Researcher: A phenylalanine on a helix of the target, an N-acetyltransferase, sits amid small and charged side chains, facing a 73-residue minibinder.

The target sequence is: METAIRQYTEKDLAAVTKIWNEVVAEGNAFPQDTPFTPEEARAFFASQTFTGVAESGGRIVGFYILHPNNAGHCAHIANASYGVSSEARGTGMGERLVRHSLEMCRKHGFVGLQFNAVVSSNTAAIRLYEKLGFVRIGTAKNGYRFKDGHYEDLFLFNKPLI

The starting binder is: GVDYDNPHIRETVRKFYKTYMATGDPDYDQSVPVTDEEVDAAAADPEFEALFETMLRLARRYPGMFALYDVDN

Structure prediction before any mutation:
Amino acid sequence: METAIRQYTEKDLAAVTKIWNEVVAEGNAFPQDTPFTPEEARAFFASQTFTGVAESGGRIVGFYILHPNNAGHCAHIANASYGVSSEARGTGMGERLVRHSLEMCRKHGFVGLQFNAVVSSNTAAIRLYEKLGFVRIGTAKNGYRFKDGHYEDLFLFNKPLI
Amino acid sequence: GVDYDNPHIRETVRKFYKTYMATGDPDYDQSVPVTDEEVDAAAADPEFEALFETMLRLARRYPGMFALYDVDN
Repeated sequence: METAIRQYTEKDLAAVTKIWNEVVAEGNAFPQDTPFTPEEARAFFASQTFTGVAESGGRIVGFYILHPNNAGHCAHIANASYGVSSEARGTGMGERLVRHSLEMCRKHGFVGLQFNAVVSSNTAAIRLYEKLGFVRIGTAKNGYRFKDGHYEDLFLFNKPLI
Repeated sequence: GVDYDNPHIRETVRKFYKTYMATGDPDYDQSVPVTDEEVDAAAADPEFEALFETMLRLARRYPGMFALYDVDN
């Protein structure tokens, strides 16, 4: 079944929100700990520089958001977050979303892409980012608190695009 | 509510208007300045107003996700 990555439109709101809220509920990747209402999700995705969706067989199976990592003099570096539906994990979808986001970074004039909150136990994401040329630039010790109260570190990754 | 005559609010509306319009139209040219007339029309539209005020609440909760917007702290 062929998968395409394209721009989010409001017809995708319900499907993308469902995946976002699945990732939030798992409580092991996104810093956000509260699910979106439909109204909140609509506002949130409308505020992004770009939102991409992965569609397979008429179903949305993944997404990413793209926005500046910081403000003002630092707004030329992007940040992104990626979500893959539980049913599409292990299919290479994460890599396809990251590659697409790198192309969209270039289209939107970003000169780098940075992640600030990669949970240290997420070995699949870490290996993927290293494969794609991101460099681990730092560690926020105990930066992520799991629902059971234990801590893990957050890694920062950066990839220059010029 | 929100005071849409406040210059800081008007600048935040211009930024959100651009991303909002771009979300609905991949050909939208974000390099073109948003006019005062567009800001006034957006502020008068109840659907846009509700969405903008929801964005402001989210930005207070998740400021790192909204670095483009100056939403006061």

How do they meet?

Modeller: Binder helices 1 and 3 lie against the target helix bearing Arg42, Phe44 and Ala46, while the binder's tail loop reaches the target's Pro68 and Asn70. All structures and binding outcomes here are computed, not measured. Each step mutates the reference, the best binder so far.

Researcher: What does L51V do? This helix 3 leucine rests against the target's Arg42 and Ala43.

Modeller: It is predicted to boost binding and becomes the reference. Valine keeps both contacts, and binder Thr23 gains a backbone hydrogen bond with target Glu10. The shorter side chain may let the binder settle closer.

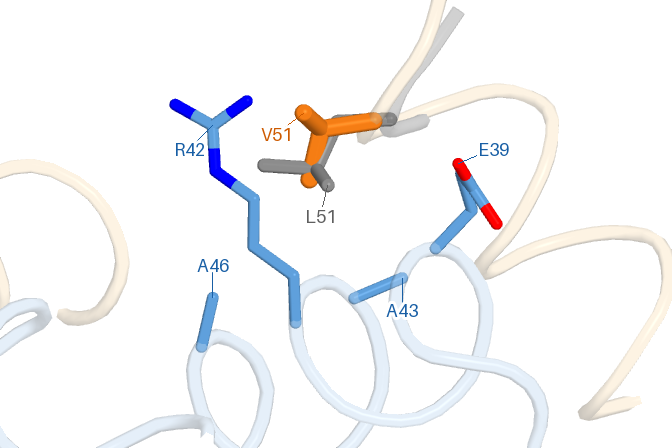
L51V beside the target's Glu39, Arg42, Ala43 and Ala46, with the old side chain gray, the new orange and target residues blue. In every panel, a dashed line is a polar contact in that particular model; only those that persist from model to model count as bonds in the text.

Researcher: And M55D, where helix 3 only grazes the target's Ala43 and Ser47?

Modeller: It underperforms badly in silico. Aspartate meets Ala43 and hydrogen-bonds to Ser47, but the binder's Leu58, Phe66 and Leu68 each lose packing. Burying a charge probably costs more than that bond repays.

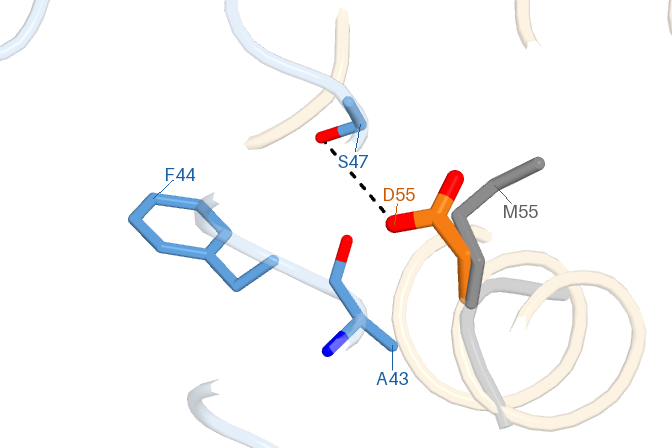
M55D with the target's Ala43, Phe44 and Ser47.

Researcher: In helix 1, Ala22 hydrogen-bonds through its backbone to target Gln7. What about A22D?

Modeller: By the model, it is less likely to bind. Aspartate keeps that bond and adds a side-chain bond to Gln7, so the contacts don't explain the decline.

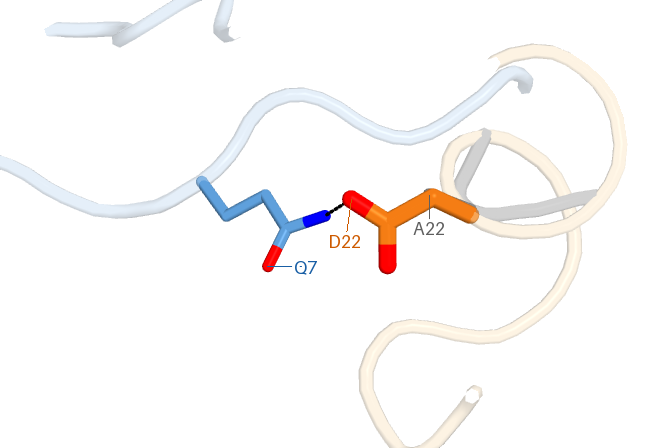
A22D beside target Gln7.

Researcher: F16W enlarges a helix 1 ring lying on the target's Ala46 and Ser47. How does it fare?

Modeller: The mutation is predicted to diminish binding. Tryptophan holds Ser47 but loses Ala46, although binder Met55 packs more closely. The bigger ring probably fits this spot less well.

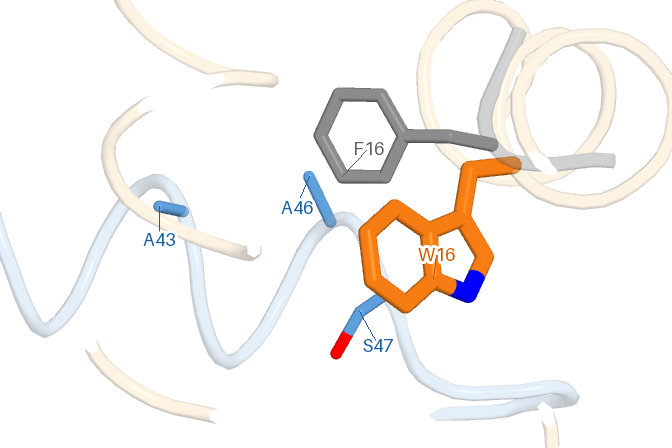
F16W against the target's Ala43, Ala46 and Ser47.

Researcher: Glu47 in helix 3 forms a salt bridge with target Arg42. What happens with E47H?

Modeller: It underperforms in silico. Histidine leaves Arg42 and merely brushes target Glu10. Being mostly neutral, it likely cannot replace the charge pairing.

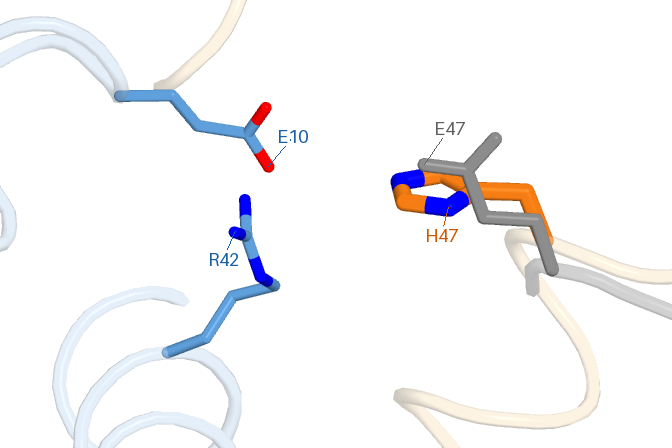
E47H with the target's Glu10 and Arg42.

Researcher: Back at the ring on the target's Ala46 and Ser47, what about F16P?

Modeller: Binding becomes far less likely, by the model, and the binder cannot be placed reliably. Proline removes the aromatic surface and lacks the amide hydrogen a helix needs, so it may disrupt both packing and fold.

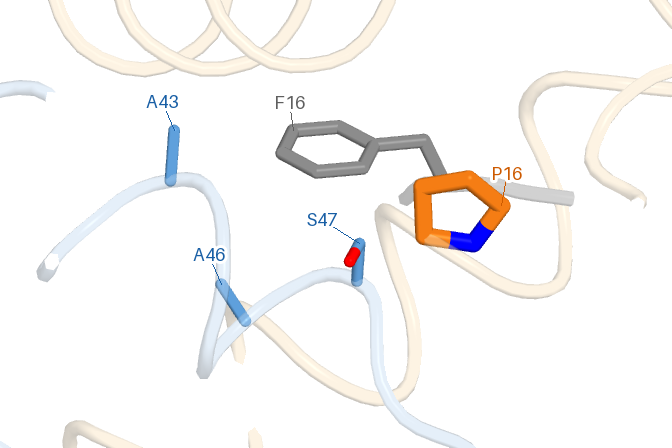
F16P with the target's Ala43, Ala46 and Ser47.

Researcher: Thr23 in helix 1 nestles against the target's Tyr8 and Ala46, its backbone bonded to Glu10. What does T23K do?

Modeller: It is predicted to diminish binding sharply. Lysine trades those contacts for a backbone bond to target Gln7, and the binder's Thr19 and Tyr20 lose their hydrogen bonds to Ala46. New contacts with the target's Met104 and His108 suggest that the long side chain displaces the binder.

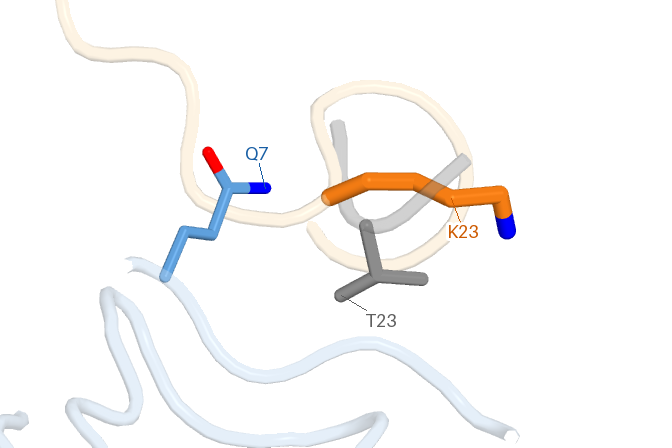
T23K near target Gln7, with the old binder superimposed on the new pose.

Researcher: And P26G, at a loop proline touching target Thr9?

Modeller: Predicted binding is essentially unchanged, so the reference stays. Glycine only skims the target's Gln7 and Thr9, suggesting that proline's contact and rigidity matter little.

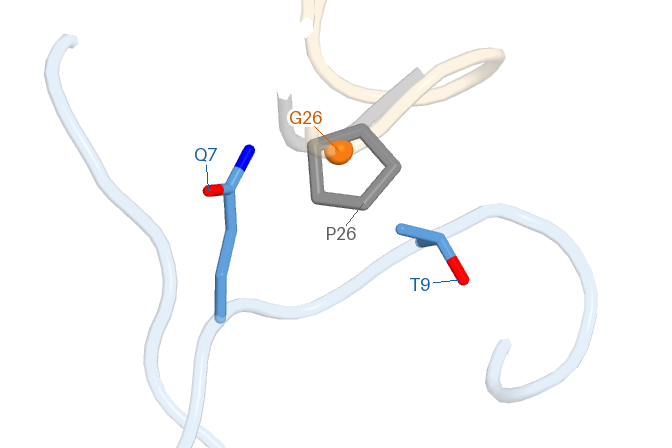
P26G beside the target's Gln7 and Thr9.

Researcher: E47D shortens the acid paired with target Arg42. What follows?

Modeller: It ties in silico and is not kept. Aspartate preserves the salt bridge that histidine loses, so charge seems to matter more than length. Both mutations cost binder Tyr69 its bond to target Ser47, making that an unlikely explanation for histidine's result.

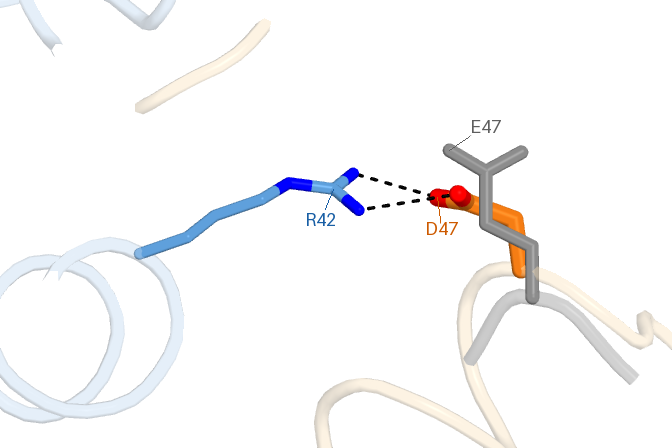
E47D with target Arg42.

Researcher: How about T23H, replacing the threonine by the target's Tyr8, Glu10 and Ala46?

Modeller: This step underperforms by a wide margin in silico. Histidine touches those residues and target Phe45, but the backbone bond to Glu10 disappears. Lysine loses it too, so a compact side chain may be what lets the backbones meet.

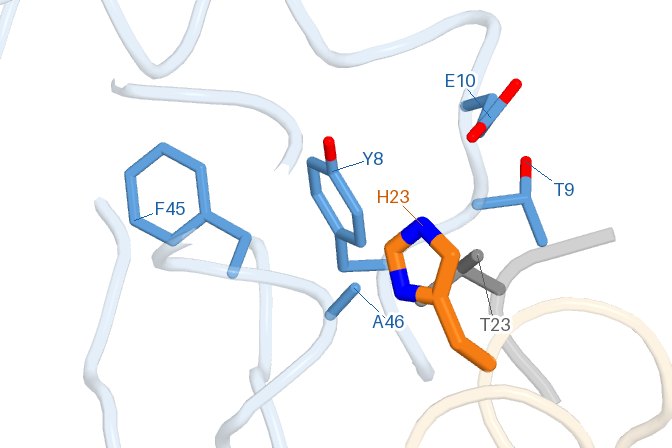
T23H among the target's Tyr8, Thr9, Glu10, Phe45 and Ala46.

Researcher: What does P26I make of the loop contact with target Thr9?

Modeller: The model rates it less likely to bind. Isoleucine finds no lasting partner, and binder Tyr20 loses its hold on target Ala46. Since glycine is tolerated, the trouble is probably branched bulk shifting the neighbouring helix.

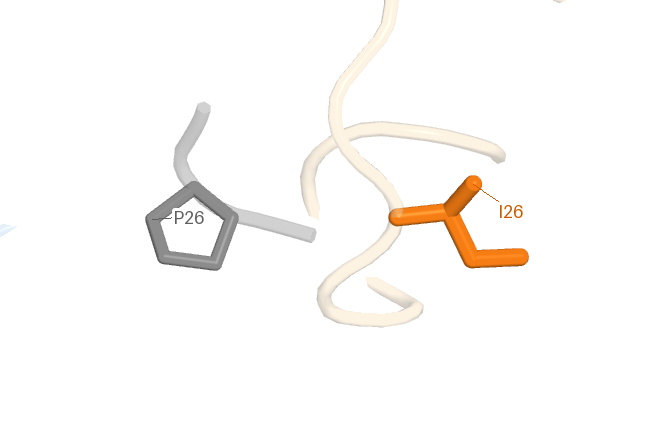
P26I with the old binder superimposed on the new pose and no target residue near enough to draw.

Researcher: Leu58 in helix 3 sits against the target's Phe36, Glu40 and Phe44. What about L58D?

Modeller: It is predicted to diminish binding severely, and no dependable arrangement of the complex emerges. Aspartate would put a negative charge beside aromatic rings and another acid, presumably replacing hydrophobic packing with repulsion.

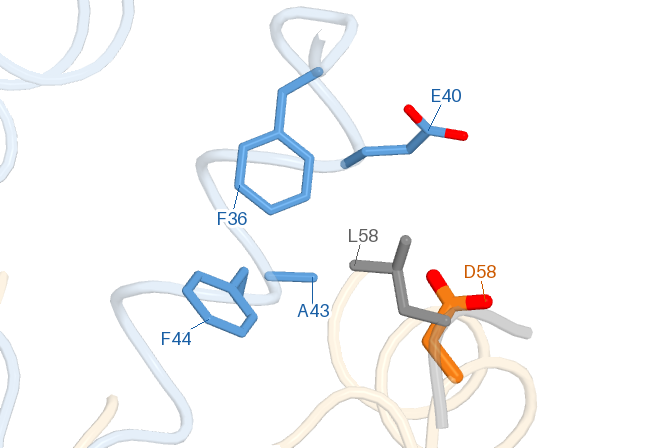
L58D with the target's Phe36, Glu40, Ala43 and Phe44.

Researcher: In the tail, Tyr69 leans on target Ser47 and hydrogen-bonds to its backbone. How does Y69T do?

Modeller: About as well as the reference in silico, so tyrosine stays. Threonine scarcely reaches target Ala75 and neighbouring tail contacts loosen, but a new backbone bond from binder Met65 to target Gln48 may compensate.

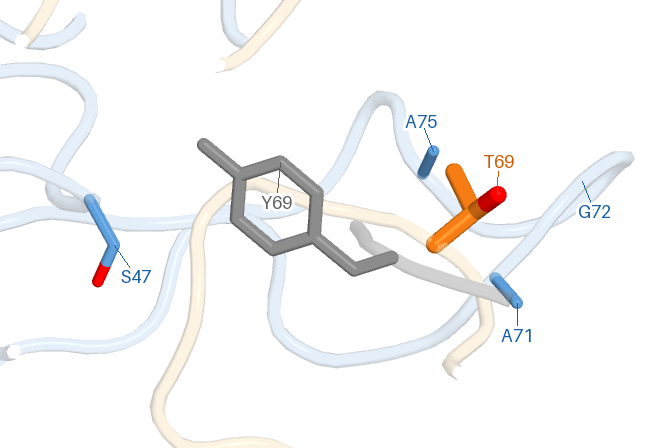
Y69T with the target's Ser47, Ala71, Gly72 and Ala75.

Researcher: And A67S, where the tail meets target Asn70?

Modeller: The model sees no real difference, and alanine is retained. Serine keeps that contact and hydrogen-bonds to the backbone of target Asn69, perhaps merely replacing a bond to water.

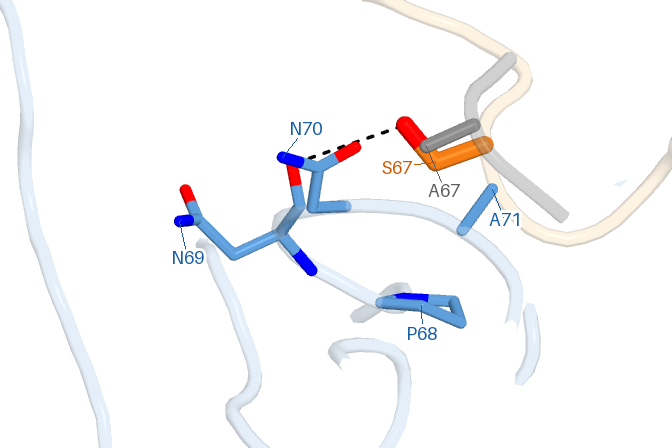
A67S beside the target's Pro68, Asn69, Asn70 and Ala71.

Researcher: Y62S removes a ring in the binder's loop that touches target Gln32. What is the effect?

Modeller: Predicted binding holds level, leaving the reference as it is. Serine makes no stable contact, so the ring's packing appears dispensable.

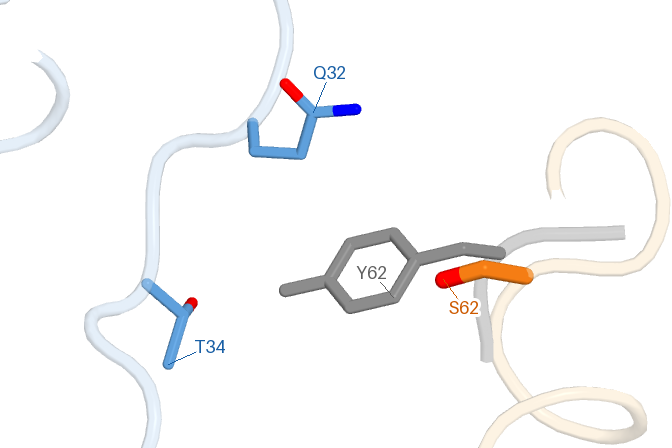
Y62S with the target's Gln32 and Thr34.

Researcher: Nearby, Met65 lies against the target's Gln32 and Phe44. What about M65N?

Modeller: It outperforms the reference in silico and is carried forward. Asparagine stays on Phe44 and hydrogen-bonds to Gln32, so its amide may suit this partly polar edge. Binder Tyr20 also gains a hydrogen bond to target Arg42, which could contribute.

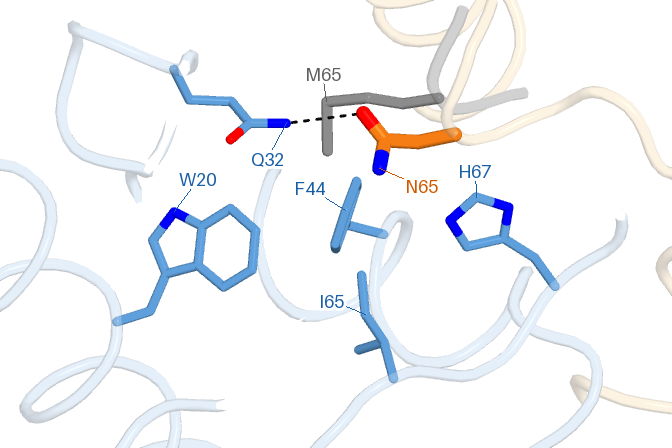
M65N among the target's Trp20, Gln32, Phe44, Ile65 and His67.

Researcher: L68G removes a tail side chain resting on target Pro68. How does that compare?

Modeller: By the model, this variant is more likely to bind, and it becomes the reference. Glycine hardly meets Pro68, and binder Ala67 loses its contact there too. The contacts don't explain the gain, though glycine's flexibility might relieve strain in the loop.

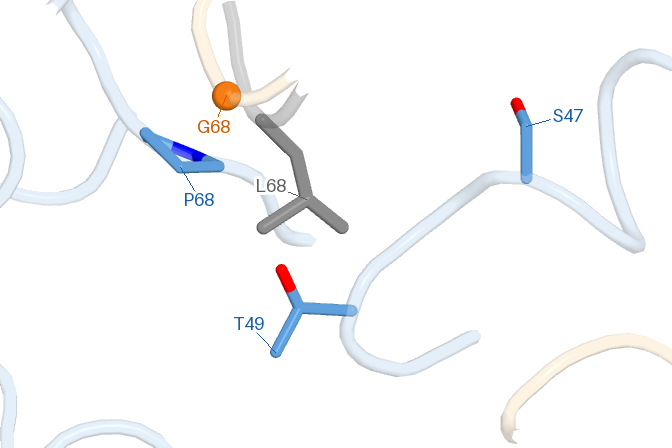
L68G near the target's Ser47, Thr49 and Pro68.

Researcher: Tyr20 in helix 1 now bonds to the target's Arg42 and lies on Ala46. What does Y20I do?

Modeller: It is predicted to diminish binding. Isoleucine keeps Ala46 but has no polar group to offer Arg42, and that missing hydrogen bond is the likely cost.

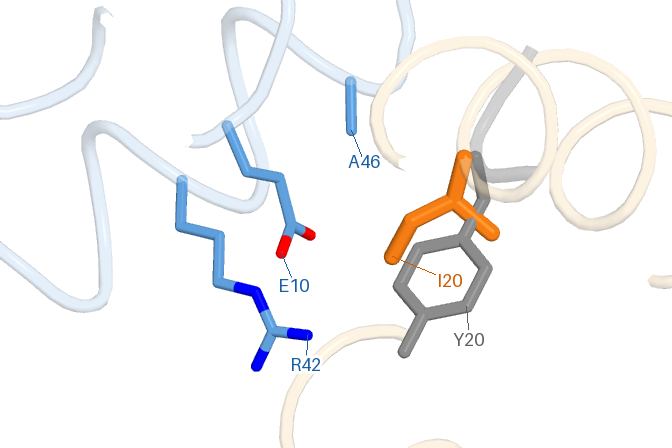
Y20I with the target's Glu10, Arg42 and Ala46.

Researcher: Which design ranks highest overall?

Modeller: L51V+M65N+L68G, which far outperforms the start in silico and has a confidently predicted interface.

Its sequence is: GVDYDNPHIRETVRKFYKTYMATGDPDYDQSVPVTDEEVDAAAADPEFEAVFETMLRLARRYPGNFAGYDVDN

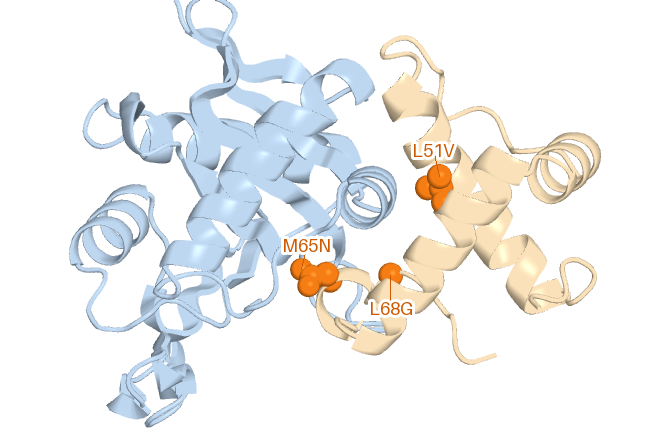
The whole complex, with the target pale blue, the binder pale orange and the L51V+M65N+L68G positions as orange spheres.

Researcher: What does this target want from a binder?

Modeller: On binder helix 1, the predictions favor Phe16 over the target's Ala46 and Ser47, Tyr20 bonding to target Arg42, and a compact Thr23 whose backbone can reach target Glu10. On helix 3, they favor an acid at 47 for Arg42, valine over leucine at 51, and hydrophobic Leu58 beside target Phe44. In the tail, they prefer asparagine at 65 and glycine at 68, while tolerating small polar residues at 62, 67 and 69.

They argue against aspartate at binder positions 22, 55 and 58, proline or tryptophan at 16, large side chains at 23, and isoleucine at 20 or 26. An added hydrogen bond does not by itself improve predicted binding; the side chain's size and charge must also suit its surroundings.